Mutations in a nanobody designed against a TfoX/Sxy family protein

The target was a TfoX/Sxy family protein with this sequence: MNSTPRLLHDRFLFDAAFNEVRDIDAPVHEGAMFGCPAAFVGRHIAFCVYGSGLGIKLPAERAAALVQSGRAFAFQPYGRSAMNEWVELRIERDRVDEIAPVLAEAIRFAQRDQSGA

The starting nanobody, numbered sequentially along its chain, was: EVQLVESGGGLVQPGGSLTLSCAASGFTVSDYDMAWYRQAPGKKRELVAAILDNDDPIYMDSVKGRFTISRDNAKNSVYLQMNSLRAEDTAVYYCARFGITDSTLASWGQGTLVTVSS

Every gain, loss or lack of change described here, like every structure, was estimated by computation and not measured.

The first candidate carried two mutations, D56->W in the binder's CDR2 loop and D102->Y in CDR3. Here the pair sharply lowered predicted binding relative to the starting design. D56 had formed salt bridges with the target's R108 and R112, whereas D102 had no lasting contact. Tryptophan cannot supply the negative charge that suits two arginines, which made position 56 the likelier cause. However, the mutations came together and the new complex could not be modelled reliably, so their effects could not be separated. The starting design remained the parent, meaning the best design so far and the basis for the next candidate.

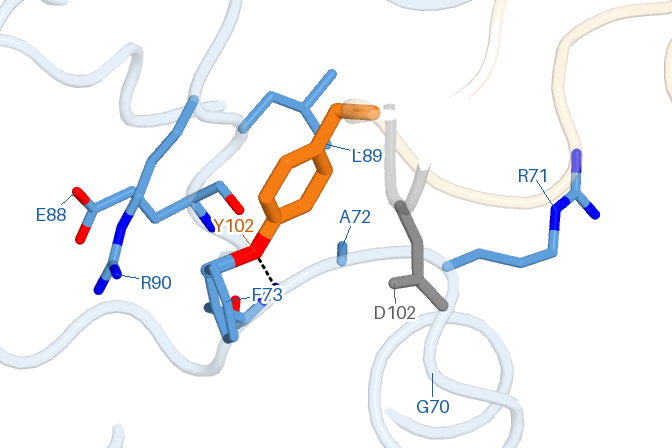
The D102->Y mutation is shown near target residues G70, R71, L89 and R90, with the old side chain gray, the new one orange and the target's residues blue. Here and below, any dashes link polar atoms that lie close in one sampled model; the text goes by what most predictions agree on, which may be fewer bonds.

The I58->S variant's predicted engagement with the target fell steeply. In the parent, this CDR2 isoleucine lay against A104, E105 and R108 on a target helix. Even charged residues have hydrocarbon stretches on which an isoleucine can rest, and serine was probably too small and polar to cover them. The variant had no dependable placement on the target and was set aside.

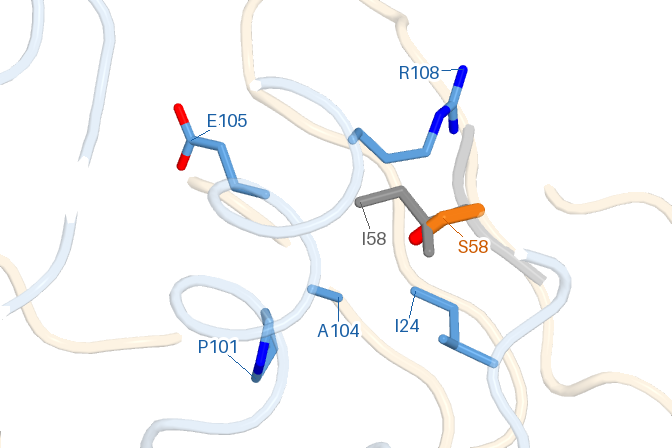
The I58->S variant is laid onto the earlier design's pose, beside target residues I24, A104, E105 and R108.

With D56->F in place, the binder was predicted to underperform the parent by a wide margin, and its position on the target became uncertain. This time position 56 had changed alone. Trading the carboxylate for an uncharged ring was enough to do the damage, presumably because the target's R108 and R112 lost their charge partner.

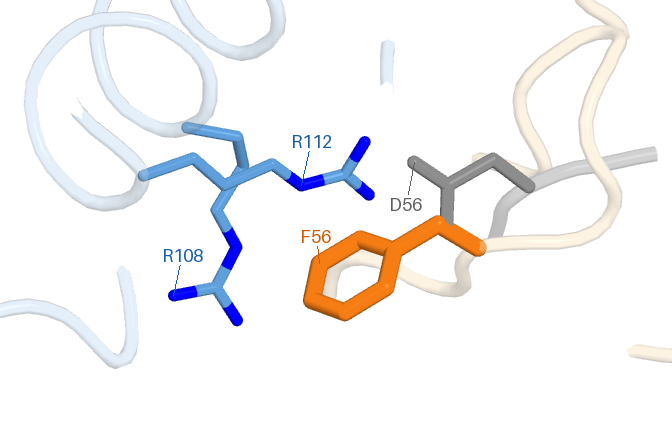
The D56->F mutation is shown with target residues R108 and R112.

Next came D102->N and L105->Y, both in CDR3. Predicted affinity for the target improved. L105 had rested only on the target's R95, while the larger tyrosine reached I91, R95 and E98. Position 102 made no persistent contact as either aspartate or asparagine. The broader packing of the ring offered a plausible explanation, although removing a negative charge at 102 might also have helped. Both mutations were carried forward into the new parent.

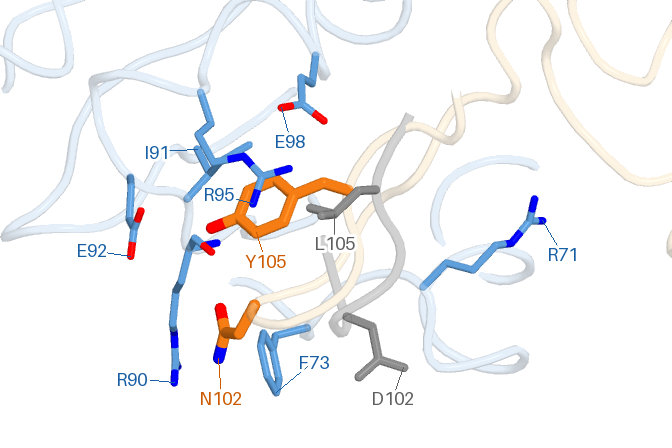
The L105->Y and D102->N mutations are shown with target residues including R71, I91, R95 and E98.

In terms of predicted binding, Y105->M made the binder inferior to this parent. Methionine kept the contacts with the target's R95 and E98 but lost the one with I91. Leucine had not packed on I91 either, which suggested that a broad, rigid ring spanned this patch better than an aliphatic chain. Tyrosine stayed.

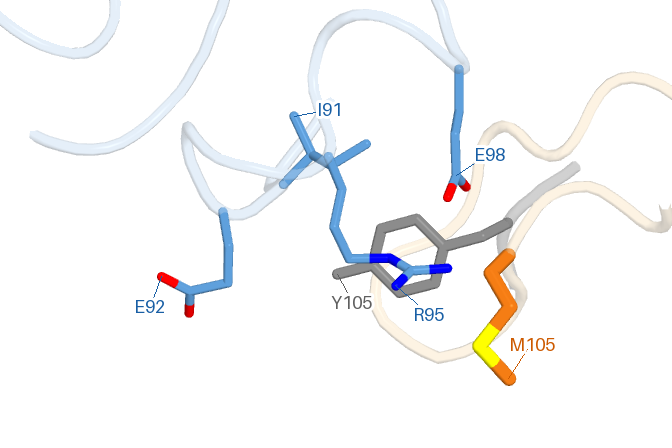
The Y105->M mutation is shown with target residues I91, E92, R95 and E98.

In CDR1, D33->Q greatly lowered computed binding. D33 had formed a salt bridge with the target's R62 while also sitting close to the target's like-charged E105. A neutral glutamine would remove both the attraction and the repulsion. No trustworthy complex emerged, but the result implied that the salt bridge was worth more than any relief from the nearby acid.

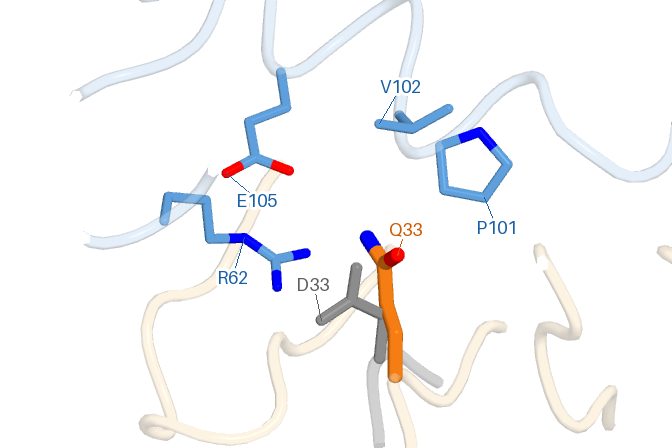
The D33->Q mutation is shown with target residues R62, P101, V102 and E105.

The F98->Y variant's modelled engagement with the target dropped markedly. F98, in CDR3, had sat on a hydrophobic patch formed by the target's I99, P101 and V102. Tyrosine adds only a hydroxyl, but burying that group without a hydrogen-bond partner is costly. This may have been the trouble, although the variant could not be placed well enough to tell.

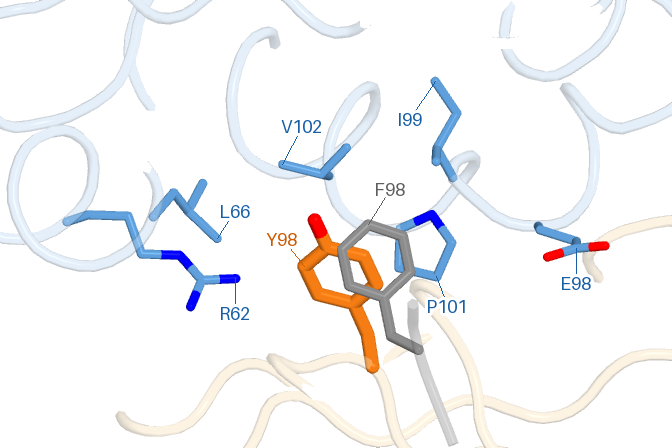
The F98->Y mutation is shown with target residues including L66, I99, P101 and V102.

With I58->P in place, the binder fell far short of the parent in predicted binding. The parent's isoleucine packed against the target's A104 and R108, while the variant found no convincing fit. Proline has less reach, restricts the backbone and lacks an amide hydrogen, so it may have distorted this end of CDR2 as well as giving up the packing.

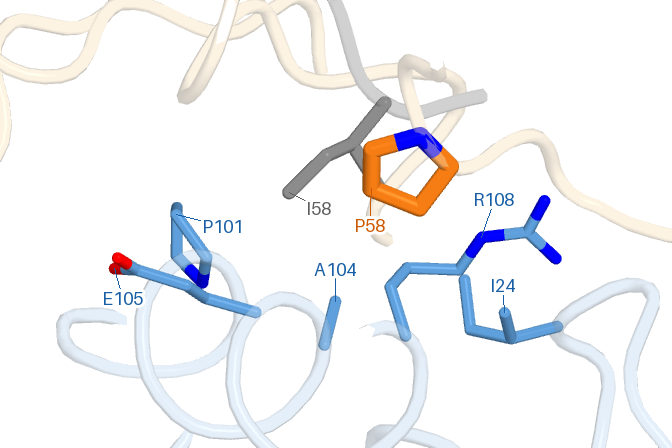
The I58->P mutation is shown with target residues including I24, A104 and R108.

The following candidate combined Y105->E and A106->Y in CDR3. Expected affinity worsened greatly, and the binding geometry was left unclear. Y105 had covered the target's I91, R95 and E98, and A106 had both touched E98 and hydrogen-bonded to it through the backbone. Glutamate would replace the ring with a negative charge near that acid, while tyrosine at 106 might crowd the close backbone approach. Either mutation, or both, could have been responsible.

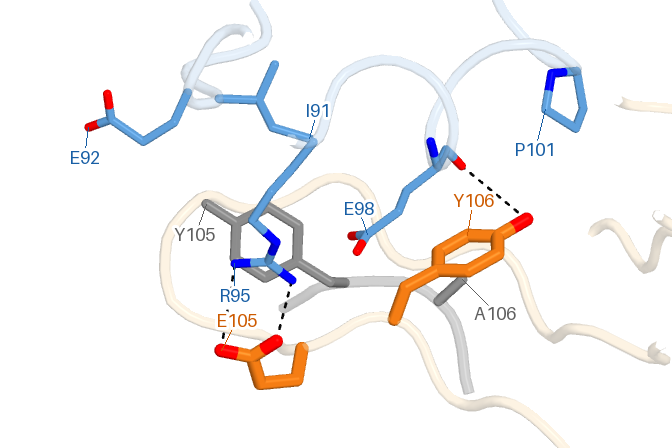
The Y105->E and A106->Y mutations are shown with target residues including I91, R95, E98 and P101.

As a partner for the target, the Y105->P variant was predicted to be far inferior to the parent. Proline could hardly reproduce the tyrosine's spread across the target's I91, R95 and E98, and it might also bend the loop beside the binder's A106. Without a reliable model of the complex, lost packing and altered loop shape could not be told apart.

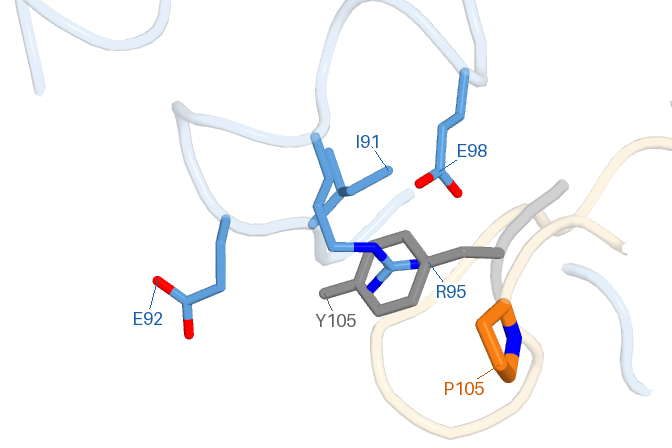
The Y105->P mutation is shown with target residues I91, E92, R95 and E98.

Another CDR3 candidate paired F98->K with I100->A. Here the two mutations severely lowered predicted binding and left no well-defined complex. F98 had contacted the target's I99, P101 and V102, and I100 had leaned on the target's R71 and L89. One mutation brought a charge to a nonpolar patch and the other shortened a packing side chain, but this candidate alone could not apportion the loss.

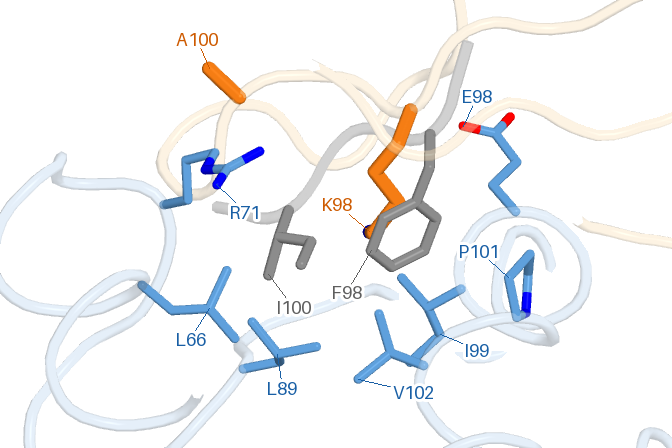
The F98->K and I100->A mutations are shown with target residues including R71, L89, I99, P101 and V102.

For the single F98->K variant, computed engagement with the target also fell drastically, again without a settled placement. The lysine was therefore sufficient for a large loss, and the preceding pair said little about alanine at 100. Together with the tyrosine result, this suggested that the target's I99, P101 and V102 poorly tolerated a side chain with a polar or charged tip.

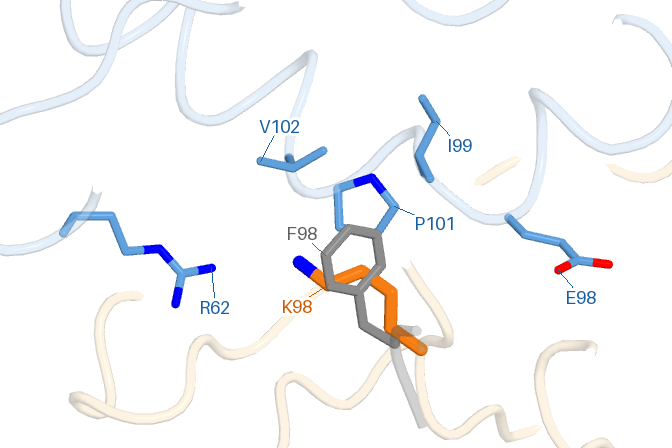
The F98->K mutation is shown with target residues R62, E98, I99, P101 and V102.

With I58->T in place, the binder was expected to trail the parent badly in affinity, and no credible arrangement of the two proteins emerged. Threonine branches near the backbone just as isoleucine does, but it is shorter and carries a hydroxyl. Branching alone was apparently not enough to replace the hydrocarbon that had met the target's A104 and R108.

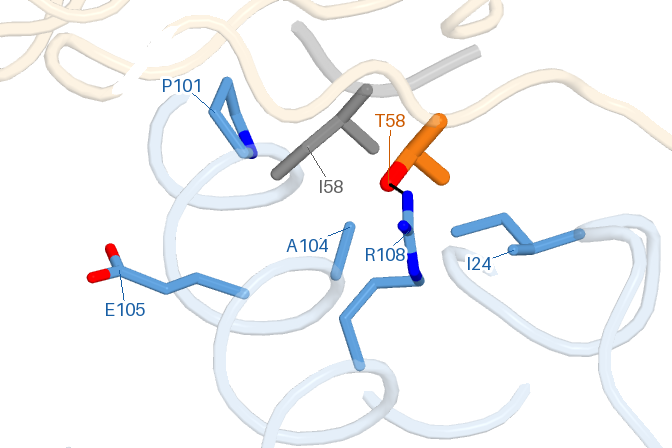
The I58->T mutation is shown with target residues including A104, E105 and R108.

Then came I58->W. Predicted affinity worsened sharply. Tryptophan offers ample nonpolar surface, but its rigid double ring may not have fitted where isoleucine met the target's A104 and R108. Its own contacts could not be established. Serine, proline, threonine and tryptophan had all fared poorly, so this position seemed to need a particular size and shape as well as hydrophobicity.

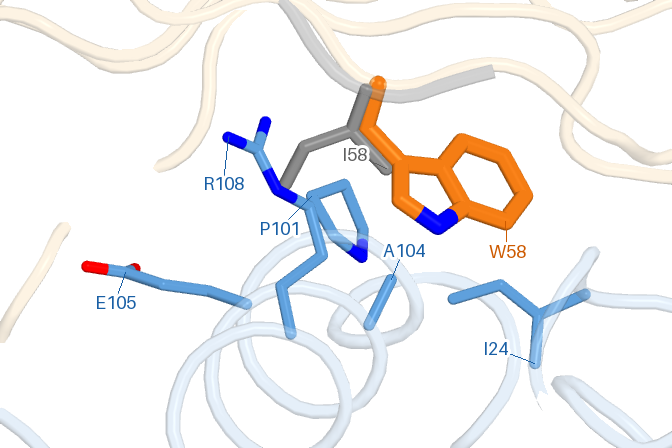
The I58->W variant is laid onto the earlier design's pose, beside target residues I24, A104, E105 and R108.

In terms of modelled binding, I100->S made the binder far superior to the parent. The CDR3 isoleucine had packed against the target's R71 and L89, whereas serine only grazed S69 and R71. The gains appeared further along the loop. The binder's N102 and S103 formed backbone-to-backbone hydrogen bonds with the target's S69 and G70, respectively, and its T104 hydrogen-bonded to the backbone of the target's R71. Meanwhile, the binder's Y105 lost its packing on the target's E98.

A reasonable inference was that the bulky isoleucine had held CDR3 away from the target, and that a small residue let the two backbones meet. A side chain can make contacts of its own while preventing better ones nearby. S100 joined N102 and Y105 in the new parent.

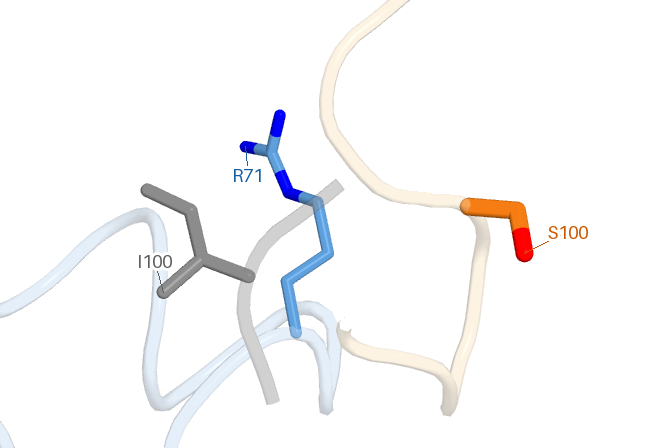
The I100->S mutation is shown near target residue R71, with the old binder laid onto the new pose.

On this parent, F98->W raised predicted binding. The phenylalanine had by then been packing on the target's I99 and V102, and tryptophan covered L66 and P101 as well. Unlike tyrosine or lysine, it added substantial ring surface without a polar tip, which probably suited this hydrophobic patch.

Other contacts shifted too. The binder's D56 gained packing on the target's R108, and its Y59 gained a backbone-to-backbone hydrogen bond with the target's D25. The hydrogen bond from the binder's Y105 to the target's E92 moved to that residue's backbone, while the binder's A50 stopped packing on the target's P101. W98 was carried forward.

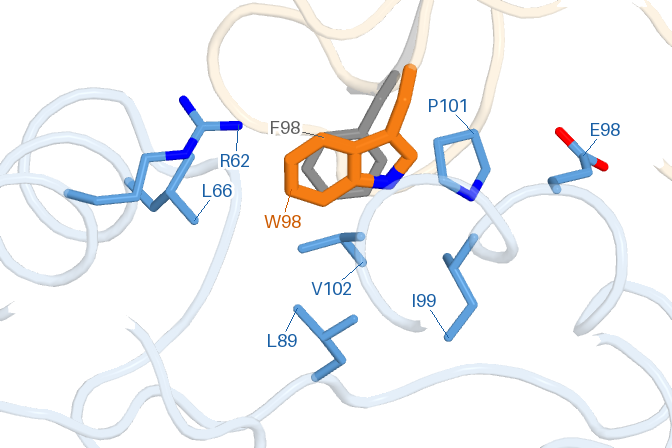
The F98->W mutation is shown with target residues including L66, I99, P101 and V102.

The variant with A50->I in CDR2 and Y105->W in CDR3 showed much weaker predicted engagement with the target. Isoleucine packed on the target's P101, which alanine had only skimmed. W105 still met the target's I91 and E98, added R71, L89 and I99, and used its backbone to hydrogen-bond to E98, but it gave up the tyrosine's contacts with R95 and E92.

Elsewhere, the binder's Y37 gained packing on the target's P101, but its D53 lost a salt bridge with the target's R62 and its D56 lost packing on R108. The added bulk may have nudged CDR2 out of position, though neither mutation could be blamed individually. The parent was retained.

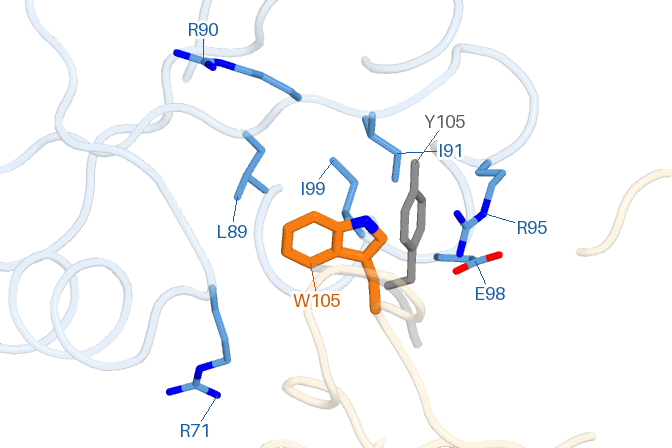
The Y105->W mutation is shown with target residues including R71, L89, I91, R95, E98 and I99.

With A35->L in CDR1, the binder was predicted to perform far below the parent. Alanine had scarcely reached the target's P101, and leucine packed against it. At the same time, the binder's Y59 lost its backbone hydrogen bond with the target's D25, and its D56 lost packing on the target's R108. The binder's D53 was also no longer near the target's like-charged E105, but any relief did not compensate. Filling the space by P101 may have levered other parts of the interface apart.

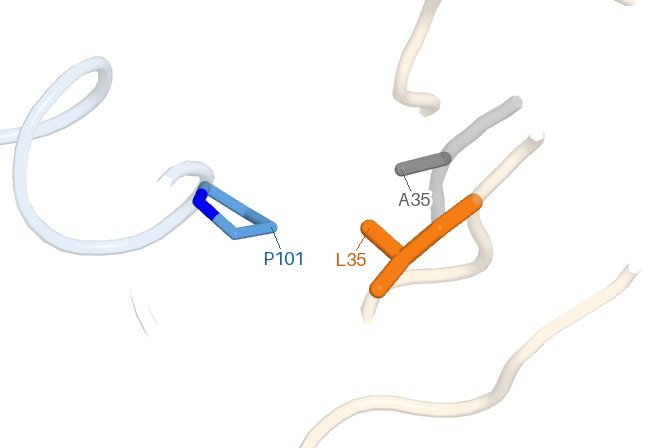
The A35->L mutation is shown with target residue P101.

Y32->F was also tried in CDR1. Computed affinity stayed about the same. Both rings made only glancing contact with the target's R71, so the hydroxyl appeared to contribute little to the interface. The parent kept its tyrosine.

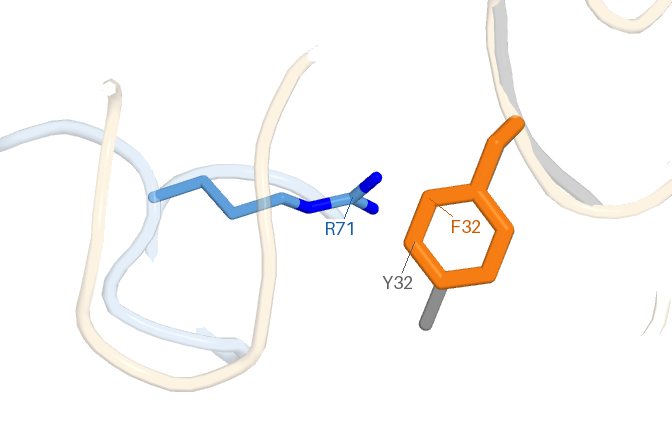
The Y32->F mutation is shown with target residue R71.

The best design in the series carried F98->W, I100->S, D102->N and L105->Y, and it was predicted to bind far better than the starting design. Its sequence was: EVQLVESGGGLVQPGGSLTLSCAASGFTVSDYDMAWYRQAPGKKRELVAAILDNDDPIYMDSVKGRFTISRDNAKNSVYLQMNSLRAEDTAVYYCARWGSTNSTYASWGQGTLVTVSS

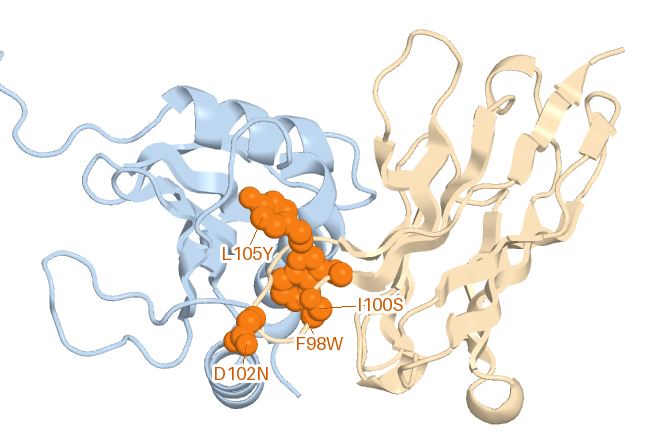
The whole final complex is shown with the target pale blue, the binder pale orange and the side chains that differ from the start as orange spheres.

Overall, the predictions favored a binder with two well-fitted aromatic residues in CDR3: tryptophan at 98 over the target's L66, I99, P101 and V102, and tyrosine at 105 across the target's I91, R95 and E98. Between them, they favored a small serine at 100, which apparently let binder residues 102 to 104 hydrogen-bond to the target backbone from S69 to R71. They also favored aspartate at 33 for the target's R62, aspartate at 56 for its R108 and R112, and isoleucine at 58 against its A104 and R108. Salt bridges from the binder's K44, R45, D53 and K64 to the target's E20, D97, R62 and D25, respectively, supported the modelled interface, although those positions were never varied.

The predictions disfavored removing the charge at binder positions 33 or 56, putting a polar or charged tip at 98, and replacing I58 with a small polar residue, proline or tryptophan. Methionine and proline were poorer than tyrosine at 105. Extra bulk facing the target's P101 was disfavored at binder position 35, and possibly at 50, where added local packing came with the loss of contacts elsewhere.